Nanobody variants against the copper chaperone PCu(A)C

The target is the copper chaperone PCu(A)C from an unclassified Streptomyces.

Target sequence: MKKTSTDIKAKAKTAWIRWIPHKGVPHAGYITLENSSDKQYEITKVTSSDYRNIEFYEEIVDSESRSVVRRDKAIVTAKRGLAFEPGGFYLMFKEPTRSLTPGNSARVVFFLDDGTVFKIRMPIATSRENL

Starting nanobody, numbered sequentially along the chain: QVQLQESGGGLVQPGGSLRLSCAASGRTFSSYAMSWFRQAPGKEREFVATASPNGAVTFYADSVQGRFTVSRDNAKNTVYLQMNSLKPEDTAVYYCAILDFPLGGDDIDYWGQGTQVTVSS

The predicted pose of the binder on its target:
């Protein structure tokens, strides 16, 4: 059993998965993580029994364009954290393993580079307003 | 008012290639993701591929990864799907779509009429 992180917490009411009514379309996931420690953490993997694959994407804005880049890890800044939200980092939940609709939730596990985990139940909704 | 027009479908032998095009009219979609879906007989419509607004990031369904390439030309308001190494299981009606989905943007749901791709000996 992996040890639970004591430094990482979710900011209340920020965790949710955006449901899309089309088969195969990845579901965007949002969450604001807070890091109360002086130590920087890397999230190296995110899993759920409810989705076959979960990936990180980062939005990069330059003077010519806006792009989204797939990332292998996400940095949770010391004394701050990391927000997965539109315009920044996004979680992409791919291929549900069961029927998931608004009102359901998924159990999600974030793996940190120190070998600890952060576990959370993420509600599934069509918009943040419907949480 | 918005129309998505697919073209390029047809009959092809296994191992062959096709290039699909989808031109959008009625408005410009350079700030939205443009996507491909397909529907085989008796199955649900399923995701195939998407290109981010500037085309720099692409997603693919696992079943087509490495064989299909999505691209777009925003000056022509057009998205393309290059399909290589085609298999009988790729037989479907292919739809172009503009959706609010994992790359951000407004909640938009526009669909083309579809183009038939048949992979058969």
């Amino acid at each position: 059993m992996k040890k639970t992180s004591t430094d990482i917490k979710a900011k209340a009411k920020t965790a949710w998965i955006r449901w899309i009514p089309h088969k195969g379309v990845p579901h965007a996931g949002y969450i604001t993580l807070e890091n109360s420690s002086d130590k920087q953490y890397e999230i190296t993997k995110v899993t759920s029994s409810d989705y076959r694959n979960i990936e990180f994407y980062e939005e990069i804005v330059d003077s010519e364009s806006r792009s989204v880049v797939r990332r292998d890890k996400a940095i949770v800044t010391a004394k701050r954290g990391l927000a997965f939200e539109p315009g920044g980092f996004y979680l992409m939940f791919k291929e549900p393993t069961r029927s998931l609709t608004p009102g359901n939730s998924a159990r999600v596990v974030f793996f940190l580079d120190d070998g600890t985990v952060f576990k959370i139940r993420m509600p599934i909704a069509t918009s943040r307003e419907n949480l | 008012q918005v129309q998505l027009q697919e073209s390029g479908g047809g009959l092809v032998q296994p191992g062959g290639s096709l290039r699909l095009s989808c031109a959008a009219s009625g408005r410009t979609f350079s700030s939205y993701a443009m996507s491909w879906f397909r529907q085989a007989p008796g199955k649900e419509r399923e995701f195939v591929a998407t290109a981010s607004p500037n085309g720099a990031v692409t997603f693919y369904a696992d079943s087509v990864q490495g064989r299909f390439t999505v691209s777009r030309d925003n000056a022509k308001n057009t998205v393309y799907l290059q399909m290589n190494s085609l298999k009988p299981e790729d037989t479907a009606v292919y739809y172009c779509a503009i959706l609010d989905f994992p790359l951000g943007g407004d909640d938009i749901d526009y669909w083309g009429q579809g183009t038939q791709v048949t992979v058969s000996s």

All structures and outcomes here come from a computational model and remain untested predictions.

1. With alanine in place of Val57 (CDR2) and tryptophan in place of Asp107 (CDR3), the variant ranks far lower than its parent, the starting nanobody. Val57 packs against target Tyr57 and Val68, while Asp107 has no stable contact. The variant cannot be placed reliably, so its contacts offer no explanation. Both mutations are dropped.

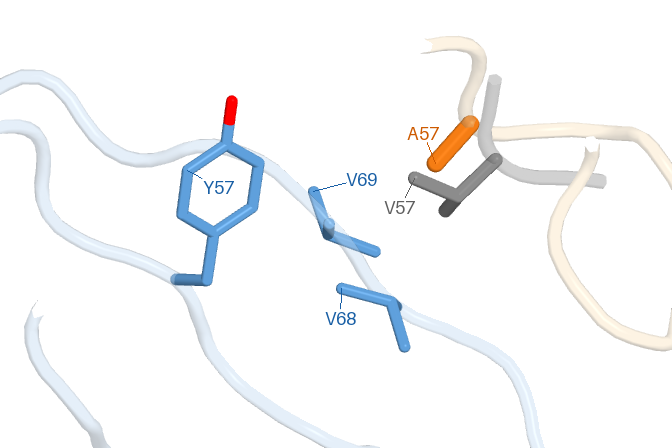
Alanine in place of Val57 near target Tyr57, Val68 and Val69, with the old side chain gray, the new one orange and target residues blue. The close-ups each come from a single predicted structure, whose polar contacts are dashed; the text counts only contacts that most of the models share.

2. Arginine in place of Ser31 (CDR1) and aspartate in place of Asn54 (CDR2) improve predicted binding. Ser31 has no lasting contact, whereas Arg31 hydrogen bonds to the backbone of target Asp62 and, through its own backbone, to target Arg66. Asp54 keeps the packing on target Ser67 and adds a hydrogen bond there. The binder's Asp62 also gains a salt bridge to target Arg52. These polar links probably help, though their shares cannot be separated. This variant becomes the parent.

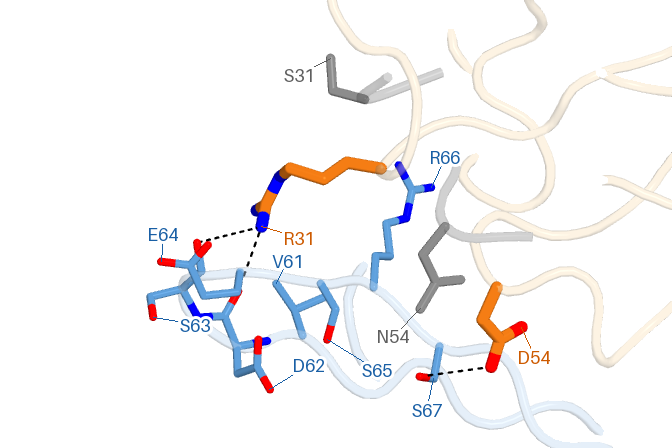
Arginine in place of Ser31 and aspartate in place of Asn54, beside target Val61 through Ser67.

3. Alanine in place of Ser52 (CDR2) ranks higher and is kept. Both residues pack against target Val68, so the contacts alone do not explain the gain. A methyl group may suit this nonpolar neighbor better than a hydroxyl does.

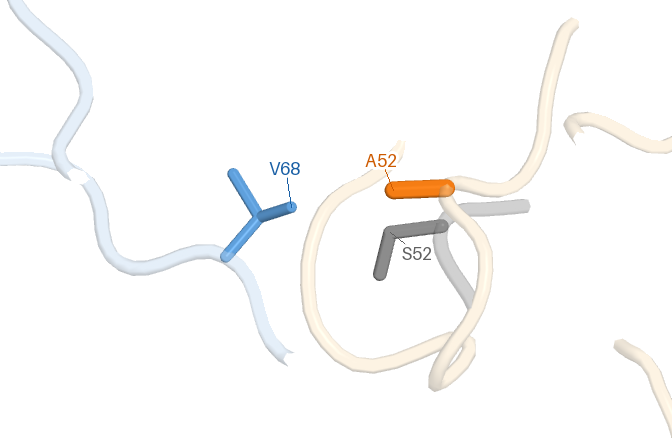
Alanine in place of Ser52, with target Val68.

4. Serine in place of Pro53 (CDR2) reduces predicted binding. Serine packs on target Arg66 as proline does, and even adds a hydrogen bond to its backbone. Proline's rigid ring may shape the loop in a way that is worth more than that bond. Pro53 stays.

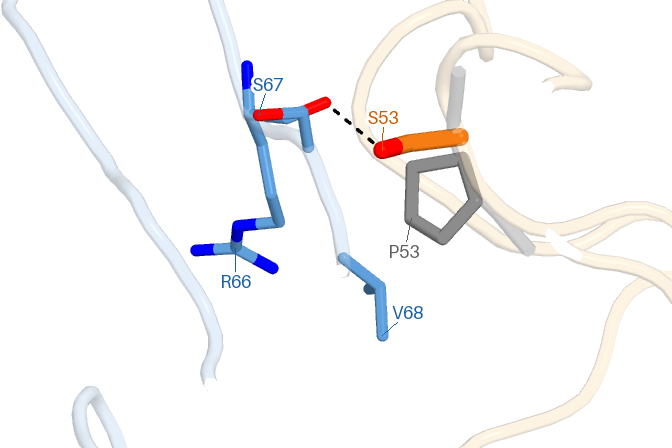
Serine in place of Pro53, with target Arg66, Ser67 and Val68.

5. With phenylalanine in place of Leu103 (CDR3), predicted binding is improved. Leucine only grazes target Arg18, but phenylalanine settles against Ile20, Val25 and Pro26 in a target loop. The broad ring appears to cover this hydrophobic patch well, and it is carried forward.

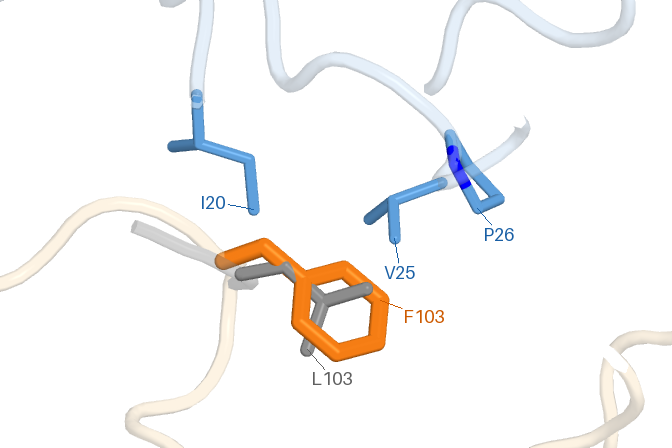
Phenylalanine in place of Leu103, with target Ile20, Val25 and Pro26.

6. Tryptophan in place of Phe101 (CDR3) ranks lower. Phe101 packs on target Val68 and Met92, with a backbone hydrogen bond to Arg66. Tryptophan keeps Met92 but shifts to target Ile20, Val25 and Pro26, hydrogen bonding to the Pro26 backbone. The binder's Phe103 trades target Ile20 and Val25 for Tyr90. In this parent, the two rings seem to compete for one patch. The mutation is not kept.

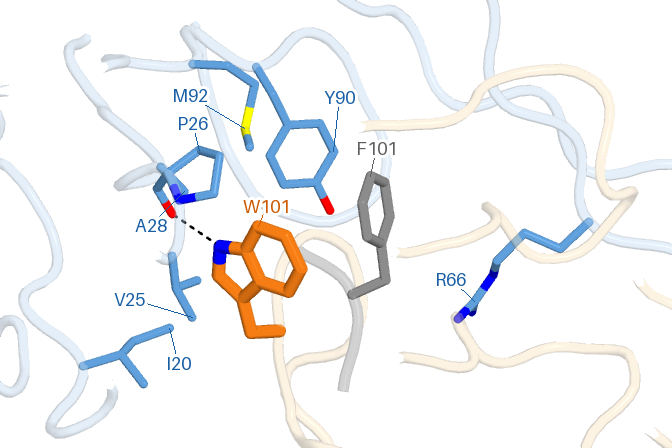
Tryptophan in place of Phe101, with target residues including Ile20, Val25, Pro26, Arg66 and Met92.

7. Glutamine in place of Asp100 (CDR3) lowers the ranking. Neither residue holds a consistent contact, which leaves the result unexplained, although losing a negative charge near target Arg66 could matter. The parent keeps Asp100.

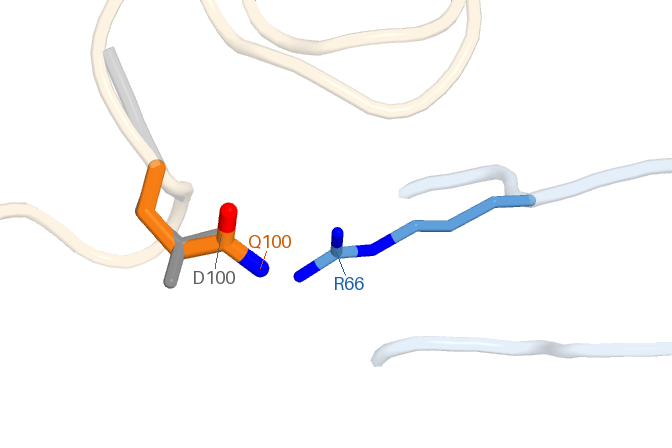
Glutamine in place of Asp100, with target Arg66.

8. The variant with methionine in place of Phe59 (CDR2), alanine in place of Leu99 and tryptophan in place of Phe101 (both CDR3) ranks higher. Met59 keeps the packing on target Pro26, Tyr57, Met92 and Lys94, and position 99 has no firm contact before or after. This time Trp101 stays by target Val68, keeps the backbone bond to Arg66, packs on Arg66 and hydrogen bonds to Tyr90. Binder Pro102 takes over target Met92, and binder Asp107 and Ile108 reach target His22, though Gly104 loses a backbone bond to target Arg18. Tryptophan's value seems to depend on its neighbors, perhaps because smaller ones let it sit differently. All three mutations enter the parent.

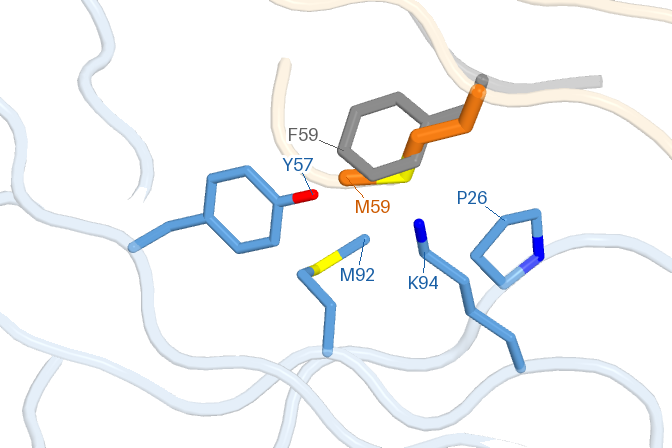
Methionine in place of Phe59, with target Pro26, Tyr57, Met92 and Lys94.

9. Glycine in place of Ala33 (CDR1) and serine in place of Gly104 (CDR3) give improved predicted binding. Position 33 makes no regular contact in either form. Gly104 only brushes target Arg18 and Ile20, whereas Ser104 restores the backbone hydrogen bond to Arg18. Binder Asp107 also gains packing on target Pro21. A better seated CDR3 is a plausible reason, but either mutation could be responsible. Both are retained.

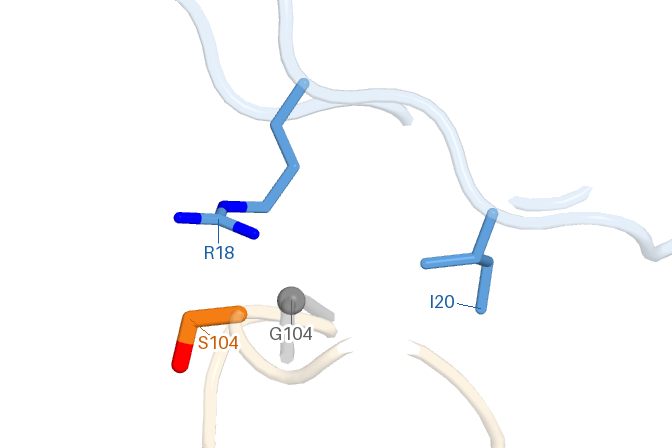
Serine in place of Gly104, with target Arg18 and Ile20.

10. With glutamate in place of both Asp54 and Val57 (CDR2), predicted binding is sharply reduced. The longer Glu54 gives up packing on target Ser67 and a hydrogen bond to the Val68 backbone, resting on Arg66 instead. Glu57 keeps valine's packing on target Tyr57, Val68 and Val69, and adds a salt bridge and a hydrogen bond with Arg70. The lost short-range bond, or a charge against nonpolar residues, may outweigh these additions. The parent stands.

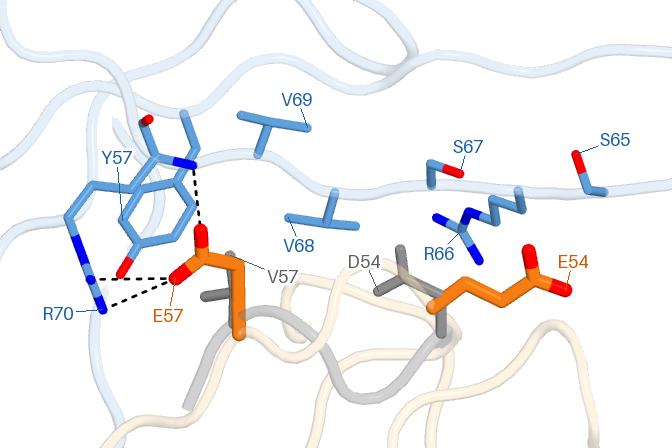
Glutamate in place of Asp54 and Val57, with target Tyr57 and Ser65 through Arg70.

11. Leucine in place of Phe103 (CDR3), a return to the starting residue, ranks lower. Leucine touches target Ile20 and Val25 but misses Pro26. Binder Ser104 loses its backbone bond to target Arg18, and Trp101 its packing on target Arg66. As in variant 5, the ring appears to fit better, and it may also steady the loop. Phe103 remains.

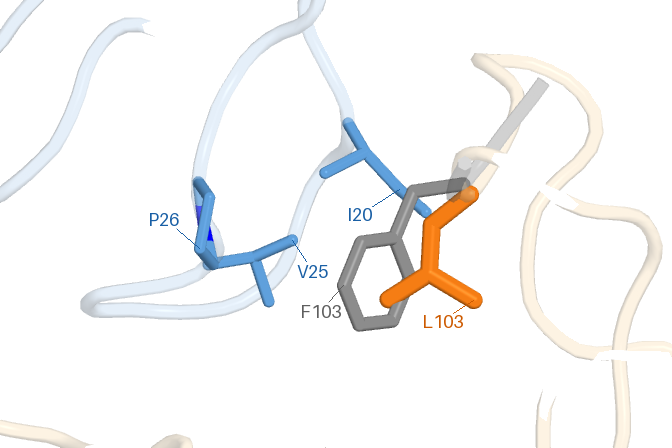
Leucine in place of Phe103, with target Ile20, Val25 and Pro26.

12. Predicted binding is reduced with isoleucine in place of Asp100 (CDR3). In this parent, aspartate forms a salt bridge with target Arg66, while isoleucine finds no partner. Binder Trp101 loses its hold on Arg66, and binder Arg31 now lies near that like charge. Aspartate probably balances the two arginines, and it stays.

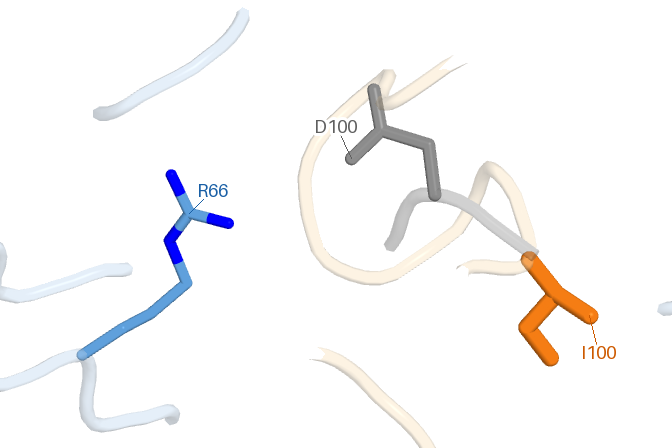
Isoleucine in place of Asp100, with target Arg66.

13. Methionine in place of Asp54 and glutamine in place of Met59 (both CDR2) rank far lower. The model finds no dependable arrangement for the complex, so there are no new contacts to compare. Methionine cannot supply aspartate's hydrogen bond to the target Val68 backbone, and polar glutamine may fit poorly against target Pro26, Tyr57 and Met92. Neither is kept.

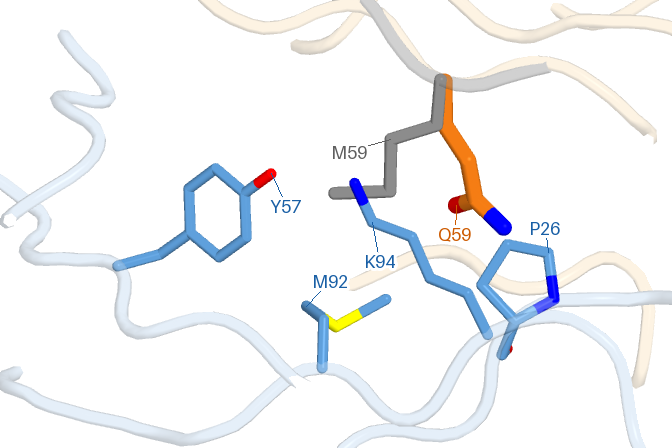
Glutamine in place of Met59, laid onto the parent's pose, with target Pro26, Tyr57, Met92 and Lys94.

14. Leucine in place of Pro53 (CDR2), histidine in place of Asp100 and glutamate in place of Gly105 (both CDR3) greatly reduce predicted binding. Leu53 adds target Val68 to proline's Arg66 contact, but binder Ala52 loses Val68. His100 forfeits the Arg66 salt bridge, and Glu105, like glycine, only skims target Arg18 and Ile20. Binder Arg31 loses its hydrogen bonds to target Ser65 and Arg66. Changes at 53 and 100 have each ranked lower alone, so both may contribute. The parent is unchanged.

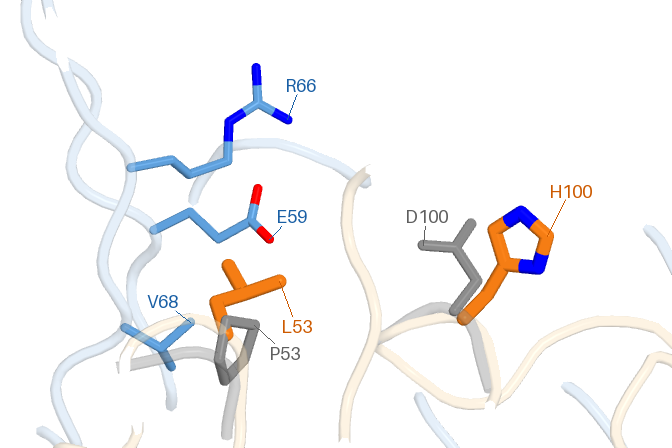
Leucine in place of Pro53 and histidine in place of Asp100, with target Glu59, Arg66 and Val68.

15. With glutamate in place of Met59 (CDR2), tyrosine in place of Trp101 and isoleucine in place of Asp107 (both CDR3), the ranking falls steeply. Glu59 gains salt bridges to target Arg70 and Lys94 and a hydrogen bond to Tyr57, but loses methionine's packing and approaches the like-charged target Glu55. Tyr101 leaves target Arg66, Val68 and Tyr90 for Val25. Ile107 exchanges target Pro21 and His22 for Ile20. The new charge pairs apparently cannot offset these losses, and all three mutations are discarded.

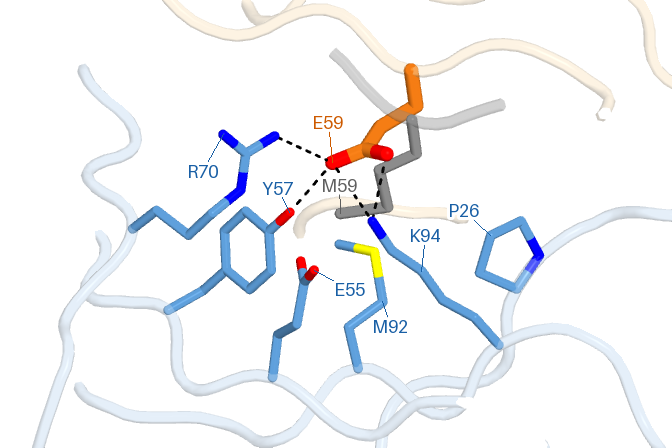
Glutamate in place of Met59, with target Pro26, Glu55, Tyr57, Arg70, Met92 and Lys94.

16. Histidine in place of Asp107 (CDR3) ranks lower. Aspartate packs on target Pro21 and hydrogen bonds to His22, whereas histidine only grazes Ile20. A small hydrogen bond acceptor seems to suit this loop better than a ring, so Asp107 is retained.

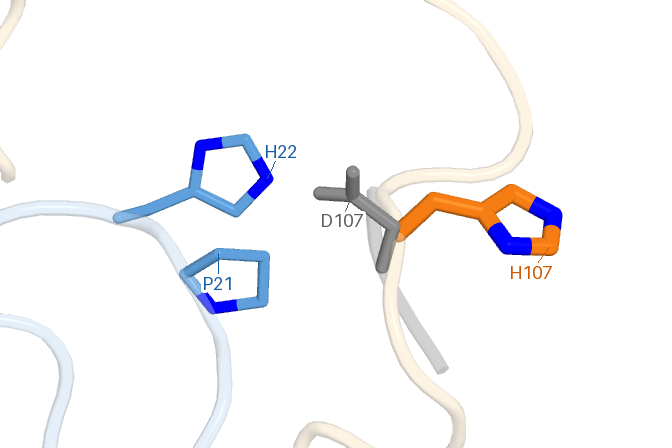
Histidine in place of Asp107, with target Pro21 and His22.

17. Leucine in place of Arg31 (CDR1), aspartate in place of Ser104 and leucine in place of Asp106 (both CDR3) reduce predicted binding. Leu31 packs on target Ser65 and Arg66 and keeps the backbone bond to Arg66, but cannot hydrogen bond to Ser65. Asp104 swaps a backbone bond for a salt bridge with target Arg18, and position 106 remains peripheral. Binder Phe103 and Asp107 lose target Pro26 and Pro21, respectively, suggesting a shifted CDR3. No single cause is isolated, and the parent is kept.

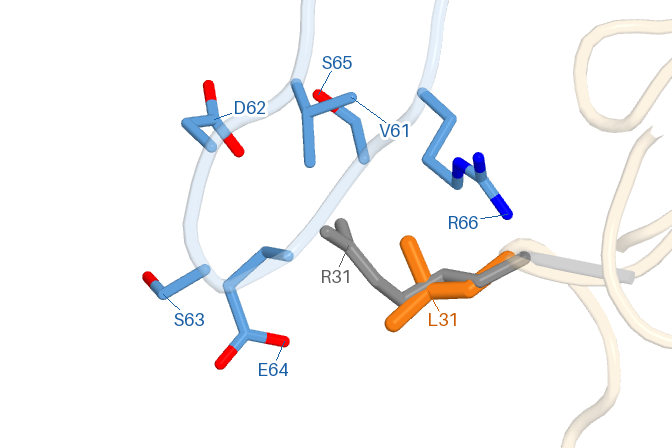
Leucine in place of Arg31, with target Val61 through Arg66.

The best design is variant 9, which ranks far higher than the start and has a confidently modelled interface. It carries Arg31, Gly33, Ala52, Asp54, Met59, Ala99, Trp101, Phe103 and Ser104.

Final sequence: QVQLQESGGGLVQPGGSLRLSCAASGRTFSRYGMSWFRQAPGKEREFVATAAPDGAVTMYADSVQGRFTVSRDNAKNTVYLQMNSLKPEDTAVYYCAIADWPFSGDDIDYWGQGTQVTVSS

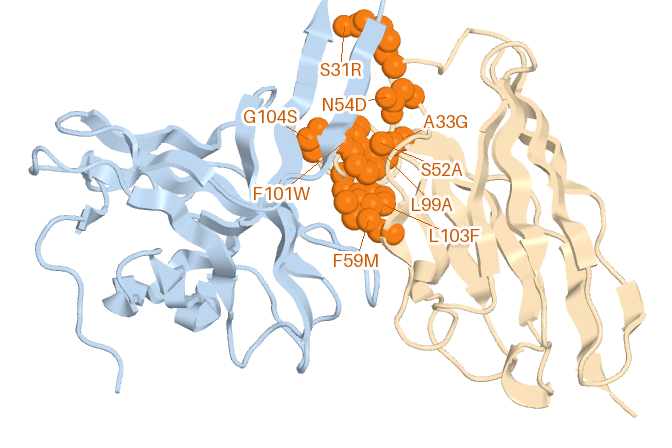
The final complex, with the target pale blue, the binder pale orange and side chains that differ from the start as orange spheres.

Against this target, the predictions favor nonpolar cover of two surfaces. The target loop from Ile20 to Pro26 takes an aromatic ring at binder position 103, supported by framework Phe37, Phe47 and Trp111. The strand surface around target Tyr57, Val68 and Met92 takes small nonpolar residues at 52 and 57, methionine at 59 and proline at 102. Tryptophan at 101 is favored only alongside Met59 and Ala99.

Polar contacts appear to work best when closely fitted. Binder Arg31 and Asp54 bond to the target backbone at Ser65 and Val68, Asp100 pairs with target Arg66, Asp107 bonds to target His22, and the Ser104 backbone meets target Arg18. The evidence is clearest for Ala52, Pro53, Asp100, Phe103 and Asp107, each compared through single mutations.

The predictions disfavor replacing Pro53, removing the charge at 100 and putting bulky residues at 107. Variants with polar residues at 57 or 59 also rank far lower, even with new salt bridges, although each carries other mutations too.